Effects of mutations in a minibinder designed against a VapC toxin

The target is a VapC family toxin from a type II toxin-antitoxin system of Cyanophyceae (cyanobacteria). The site covers parts of its helices, a short strand and the adjoining loops, and presents a mix of hydrophobic side chains, charged side chains and exposed backbone.

Target sequence: MSEIIILDTHIWIWYINRELDQFPTSWLEIIETANQVRISPVSCYEVALAQQRGRLLLPSPVNQWFQEALEPSGISLLPLTPAIASSAVNLSPIHRDPFDRIIIATAIEYQAKLASIDGFFRQYPGLATLLMI

Starting minibinder, 93 residues: DPLEARRRRLSRTPAGRRRLLEEMRRALADVEQVASPEVVERFRARYEWARQNAGRLSPEEFAEAIQFLENAYLRIFRRHGGSYLHLYRAANQ

This is the structural model for those sequences.
């Protein structure tokens, strides 16, 4: 019924902070007119952790950034379900990062397009056809 | 979400639906100023469909049609910077 685009954590940050030269320009029109643009709650954890550790500089305090980065930007959360968590654990060991594995499993569960520039993602069974080109 | 709550409330009545459609007509005018022809055409087509079908849609179906337009507007204007969507701020008032 509705088409979903999931943004990985990096794409979400770059989109919200208007660092739009970090990913293909053709993706902007696709994101703008998608039926749904969603992110995993683990991306919120990644952003908060990266800021806490000084690896990410946000233009505002993290909780204020979250408030602006979701509904006011036309983006919403997809839940982390038991099925997604189980699927993430059972993914091939191509990518070891548990947050990326959860994002991949979310995309597969919803059969959603996944916006990511990560070169290892195309190696996962069932993900290659979901990756935005 | 204040925008979602307002959209659902207004979608229940003909007067509410007319108000939402007028807001989306103004949103389309804004989109026409900044977006590519392809994005404009997609936004316009979804707006016209909602307008033409407003009388026959259930409240949930109408709200979904408006939600698409509102979210697309927010994403388009995220790209172009500046003030976000006055629709969001109006819903919070």
């Amino acid at each position: 019924m509705s088409e979903i685009i999931i943004l990985d954590t990096h794409i979400w940050i770059w989109y919200i902070n208007r660092e739009l030269d970090q990913f293909p320009t053709s993706w902007l029109e696709i994101i703008e007119t998608a039926n749904q643009v969603r992110i995993s709650p683990v991306s919120c954890y990644e952003v908060a952790l990266a800021q806490q550790r000084g690896r990410l500089l946000l233009p505002s305090p993290v909780n204020q950034w979250f408030q602006e980065a979701l509904e006011p930007s036309g983006i919403s959360l997809l839940p982390l379900t038991p099925a997604i968590a189980s699927s993430a654990v059972n993914l091939s060991p191509i990518h070891r990062d548990p947050f990326d594995r959860i994002i991949i499993a979310t995309a597969i569960e919803y059969q959603a397009k996944l916006a990511s520039i990560d070169g290892f993602f195309r190696q996962y069974p069932g993900l290659a056809t979901l990756l935005m080109i | 979400d204040p925008l979602e709550a307002r959209r659902r409330r207004l979608s229940r009545t003909p007067a509410g639906r007319r108000r939402l459609l007028e807001e989306m007509r103004r949103a389309l005018a804004d989109v026409e100023q900044v977006a590519s022809p392809e994005v404009v055409e997609r936004f316009r087509a979804r707006y016209e469909w909602a307008r033409q079908n407003a009388g026959r849609l259930s409240p949930e179906e109408f709200a979904e049609a408006i939600q698409f337009l509102e979210n697309a507007y927010l994403r388009i204007f995220r790209r172009h910077g500046g003030s976000y969507l006055h629709l969001y701020r109006a819903a919070n008032q």

All structures here are computed, and each effect reflects how a modelled interface is rated, with nothing measured experimentally. Every mutation is in the binder, and each mutant is compared with its parent, the best design up to that point. At the start, the binder's third helix lies against target E29, T33 and N35, while its fourth helix reaches from the target loop at P72 to G74 across to target Y15, I16 and E32.

L74I, in the fourth helix, weakens predicted binding. The parent's leucine rests against target P72, S73 and G74, whereas the mutant cannot be placed reliably on the target. Isoleucine branches closer to the backbone than leucine does, and may be harder to accommodate where the helix meets this loop.

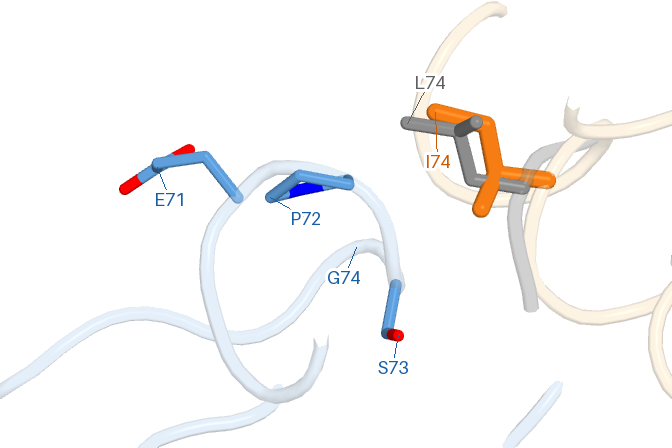
L74I is shown with the old side chain in gray, the new one in orange, and target E71, P72, S73 and G74 in blue. Dashes in these pictures mark polar contacts in a single prediction; the text follows the consensus of the predictions, so the two can differ.

R46L and R75N together are predicted to be highly damaging. In the parent, R46 of the third helix hydrogen bonds to target N35. Binder R75 lies against target I31, V37 and G74 and hydrogen bonds to the backbone of target I31, A34 and G74. The mutant has no dependable binding position. Asparagine is probably too short to replace the bonds of R75, although the two mutations are not separated here.

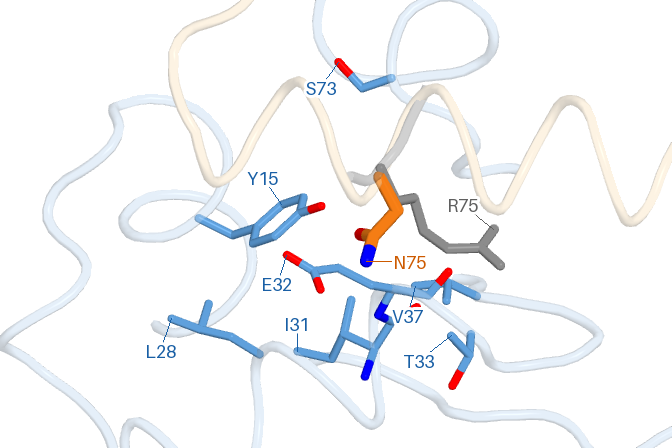
R75N is overlaid on the parent's pose, among target Y15, I31, E32, T33 and V37.

With E38S, in the third helix, predicted affinity increases. The original glutamate sits close to target E29, putting two negative charges side by side. Serine is neutral and hydrogen bonds to that same residue, so the gain plausibly comes from exchanging a repulsion for an attraction. This mutant becomes the parent.

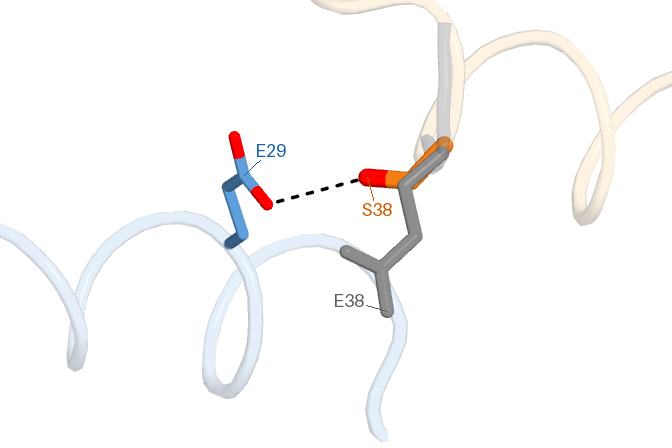
E38S is shown next to target E29.

V39A, one residue further along, comes out behind in the prediction. Valine fits against target E29 and T33, while alanine offers only a backbone hydrogen bond to target E29. Binder R42 also loses a hydrogen bond to target N35. New contacts from binder R46 to target T33 and from binder R79 to target E32 evidently do not compensate, which suggests that valine's two methyl groups fill useful space.

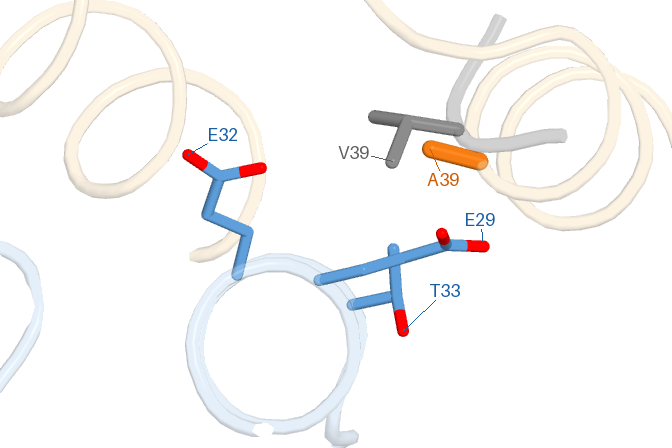
V39A is shown with target E29, E32 and T33.

R46Q is predicted to be tolerated, leaving the result about unchanged. The arginine's hydrogen bond to target N35 disappears, and glutamine finds no lasting contact in its place. That bond therefore seems to contribute little, and R75N becomes the likelier cause of the earlier double mutant's decline. The parent keeps R46.

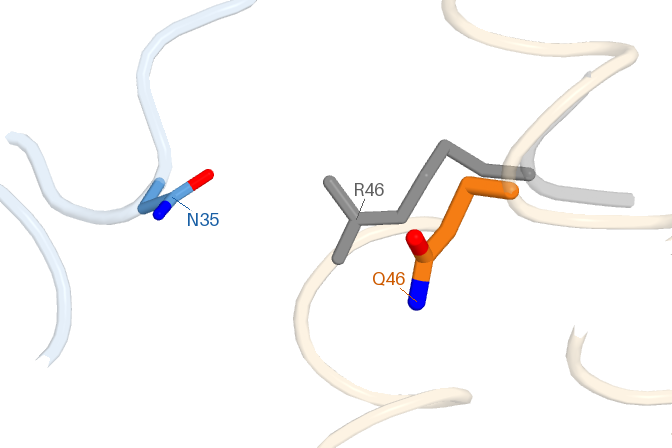
R46Q is shown beside target N35.

Combining V39K with R42N makes predicted binding much weaker. Both parent residues touch target T33, and R42 also hydrogen bonds to its backbone and to target N35. The mutant's placement is too uncertain to assign contacts. Lysine may fit poorly where the compact valine sits, even with target E29 nearby, and asparagine may lack arginine's reach; either or both could be responsible.

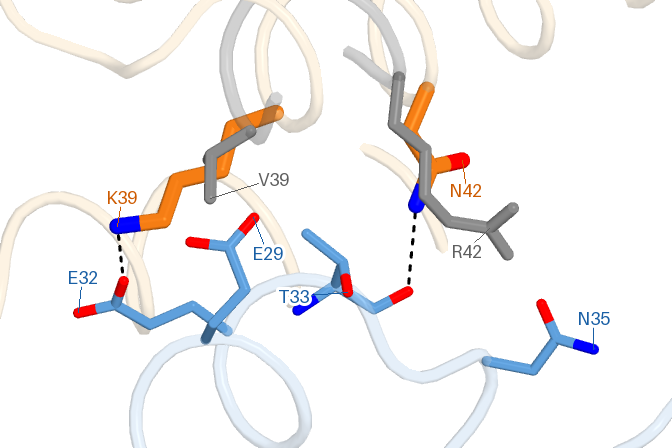
V39K and R42N are shown with target E29, E32, T33 and N35.

The pair A27Q and L74G is predicted to be advantageous. Binder position 27, in the second helix, has no consistent target contact before or after. At position 74, glycine only grazes the target loop that leucine rested on, but binder R75 gains a backbone-to-backbone hydrogen bond with target S73, and binder R78 also bonds to that serine. Binder V39 picks up target E32, and R78 is no longer near the like charge of target R18, while contacts from binder D1 to target E71 and binder R79 to target L20 are lost.

Removing the leucine may let the helix settle closer to the loop, though a contribution from A27Q cannot be excluded. Both mutations are carried forward.

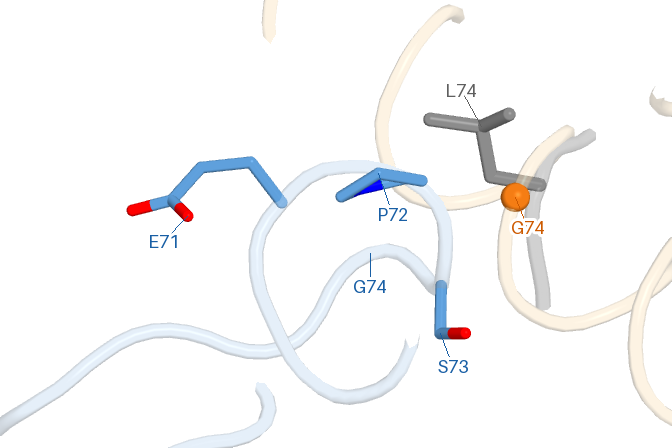
L74G is shown facing target E71, P72, S73 and G74.

When V39A is made in this new parent, predicted affinity decreases sharply. Valine now contacts target E29, E32 and T33, whereas alanine only brushes the last two. The penalty is larger than before, consistent with valine covering more of the target helix in this background.

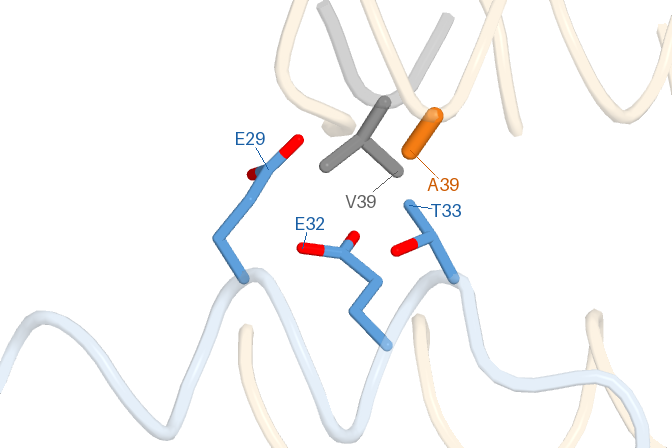
V39A is shown opposite target E29, E32 and T33.

The mutant carrying R75E and I76P falls far behind in the prediction. In the parent, R75 bonds to several target backbone groups and I76 leans on target E32; no trustworthy arrangement emerges for the mutant. Glutamate cannot donate hydrogen bonds to backbone carbonyls as arginine does, and proline tends to distort a helix, so both mutations are plausible causes.

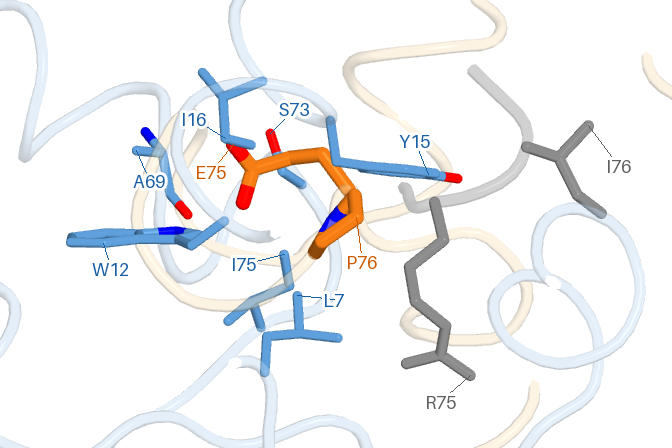
R75E and I76P are overlaid on the parent's pose near target W12, Y15, I16, S73 and I75.

R75K with R79L also gives much weaker predicted binding. The parent's R79, in the fourth helix, lies along target L28 and E32 and forms a salt bridge with the latter. The mutant's contacts cannot be read with confidence, but leucine has no charge for that bridge. Lysine keeps the charge at position 75, yet its single amino group may not span the partners reached by arginine's broad guanidinium group. The share due to each mutation is unknown.

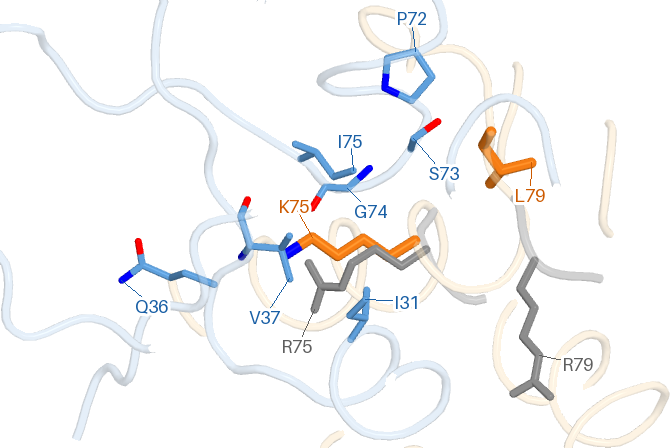
R75K and R79L are superposed on the parent's pose with target I31, V37, S73, G74 and I75.

R79I alone is predicted to be strongly damaging. Isoleucine still touches target L28 and E32 and adds target Y15, but the salt bridge to target E32 and a backbone hydrogen bond to target R18 are gone. The hydrogen bond from binder R78 to target S73 also gives way to simple contact. Hydrophobic contact appears to be a poor substitute for arginine, which supplies both a long aliphatic stem and a charged tip.

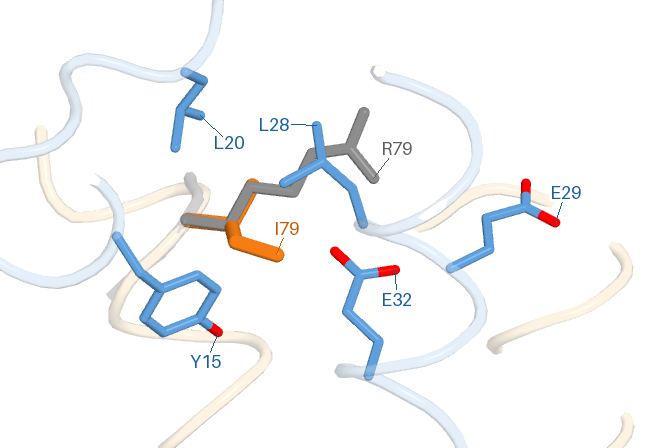
R79I is shown among target Y15, L20, L28, E29 and E32.

Predicted affinity drops steeply with G74L and G81E. The restored leucine again sits against target P72, S73 and G74, and binder D1 regains target E71. However, binder R75 loses its backbone bond with target S73, binder R79 loses its backbone bond to target R18, and binder V39 leaves target E32. Binder position 81, in a loop, hardly reaches target R18 as either residue. This partial reversal of the changes seen with L74G suggests that leucine holds the helix away, although G81E may add its own cost.

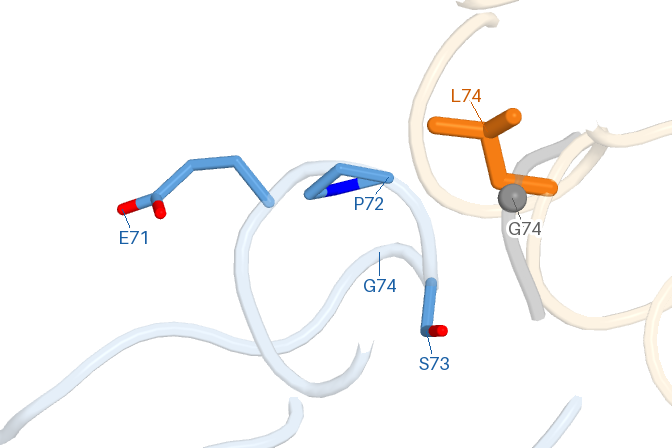
G74L is shown against target E71, P72, S73 and G74.

G74R paired with R79K comes out far behind in the prediction, and the complex has no well-defined geometry. Arginine introduces a long side chain where binder G74 skims the target loop. Lysine at position 79 could in principle retain the salt bridge to target E32, but is shorter and has fewer hydrogen bonding options. Crowding at the loop, poorer pairing with the glutamate, or both may explain the result.

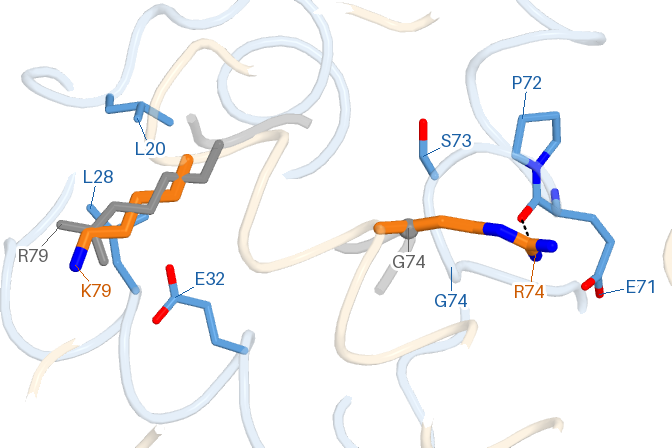
G74R and R79K are shown with target L28, E32, P72, S73 and G74.

R42P, in the third helix, lowers predicted affinity. Arginine lies against target T33 and hydrogen bonds to its backbone, while proline scarcely reaches it. Further away, the hydrogen bonds from binder R78 to target S73 and from the backbone of binder R79 to target R18 are lost. Proline may therefore disturb the helix and the seating of the binder, besides removing a local contact.

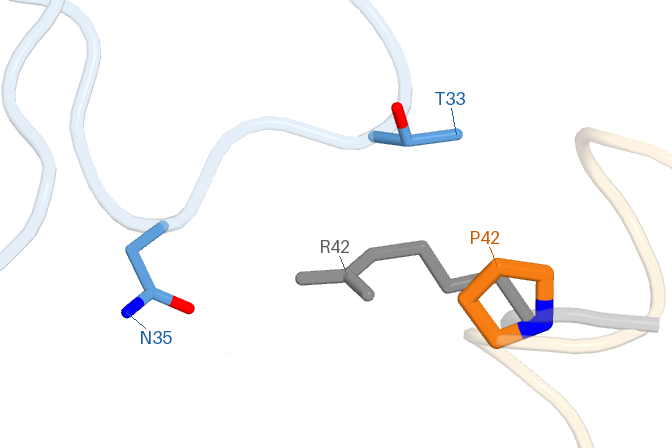
R42P is shown near target T33 and N35.

For S36Y together with I76H, predicted binding is much weaker. Binder S36, in the loop before the third helix, hydrogen bonds to target E29, and binder I76 touches target E32. Both are replaced by ring-bearing side chains that may fit poorly against this target helix. The mutant is not docked with any certainty, so the contacts cannot identify the cause.

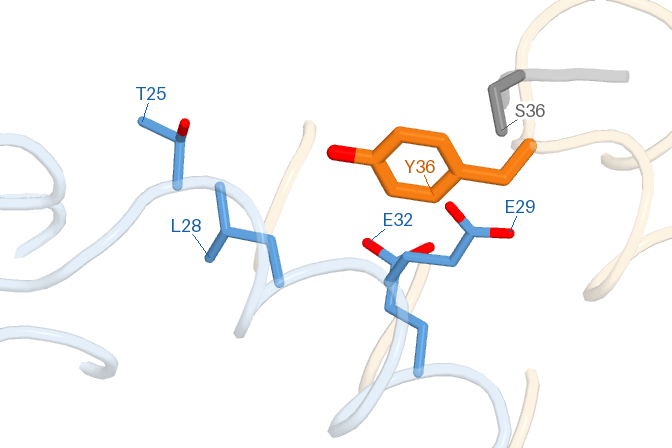
S36Y is shown with target T25, L28, E29 and E32.

G74Y on its own is predicted to be severely damaging. The parent's glycine makes only glancing contact with target P72, S73 and G74, and with tyrosine there the binder has no reliable placement. As a single mutation, this gives more direct support to the inference that binder position 74 has little room for a side chain.

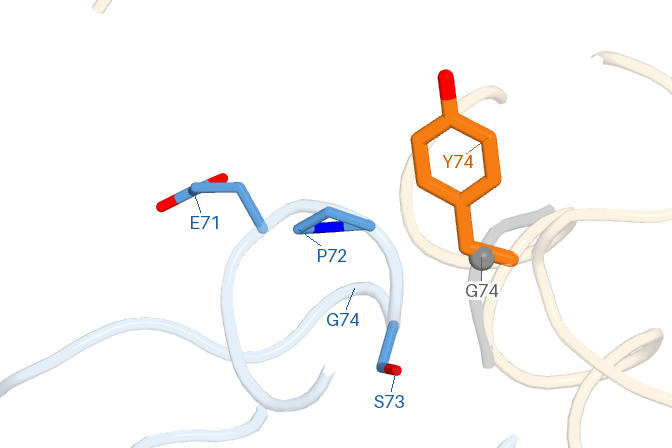
G74Y is shown beside target E71, P72, S73 and G74.

N71G, in the fourth helix, comes out ahead in the prediction. Asparagine rests on target G74, which the new glycine hardly contacts. Meanwhile binder F68 gains contact with target T33 and A34, and binder R75 with target Y15, although binder V39 loses target E32. Position 71 is about one helical turn from binder G74, so trimming it may similarly let neighboring side chains sit more snugly. The mutation is kept.

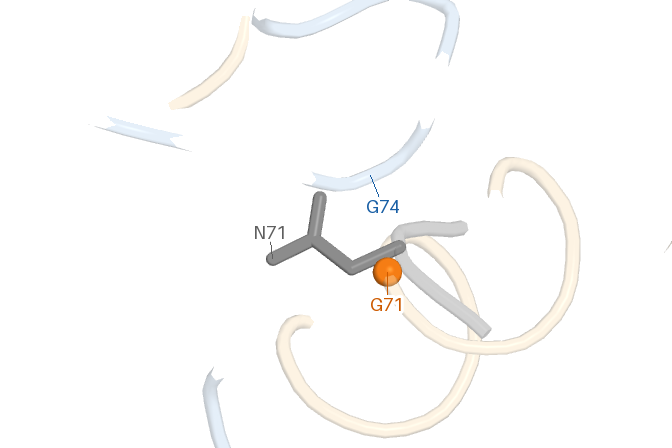
N71G is shown opposite target G74.

R75M causes a large decrease in predicted affinity. In the parent, this arginine is surrounded by target Y15, I31, V37, G74 and I75 and hydrogen bonds to the backbone of target I31, A34 and G74. The mutant yields no convincing bound arrangement. Methionine is long and flexible but cannot donate side-chain hydrogen bonds, which suggests that this pocket needs the polar head of arginine as well as its stem.

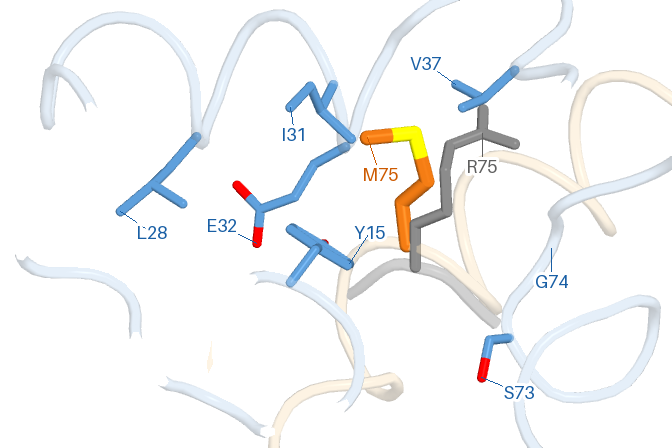
R75M is overlaid on the parent's pose among target Y15, I31, V37, S73 and G74.

The best design overall carries A27Q, E38S, N71G and L74G. Its predicted binding is much stronger than that of the starting design, and its interface is modelled with confidence.

Final sequence: DPLEARRRRLSRTPAGRRRLLEEMRRQLADVEQVASPSVVERFRARYEWARQNAGRLSPEEFAEAIQFLEGAYGRIFRRHGGSYLHLYRAANQ

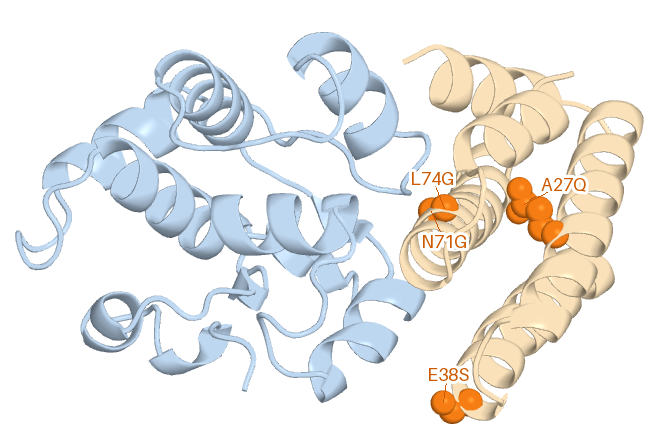
The final complex is shown with the target in pale blue, the binder in pale orange, and the side chains that differ from the start as orange spheres.

The predictions favor a binder whose fourth helix presents two arginines in particular: R75, bonding to the backbone of target I31, A34 and G74, and R79, lying on target L28 and pairing with target E32. Every mutant that replaces either falls far behind, though lysine is tested only alongside other mutations. Binder F68, I76 and R78 extend this surface, and in the final model binder H80 bonds to target E32 and binder Y88 touches target P72, but none of these is tested individually.

Opposite the target loop at P72 to G74, the predictions prefer glycine at binder positions 71 and 74, apparently because a close approach is worth more than direct side-chain contact. Along the third helix they favor a small, neutral hydrogen bond donor at position 38 facing target E29, with V39 and R42 retained against target T33, while position 46 accepts glutamine. They disfavor bulk at binder position 74, a negative charge beside target E29, shrinking V39 to alanine, proline in the interface helices, and hydrophobic replacements for R75 or R79.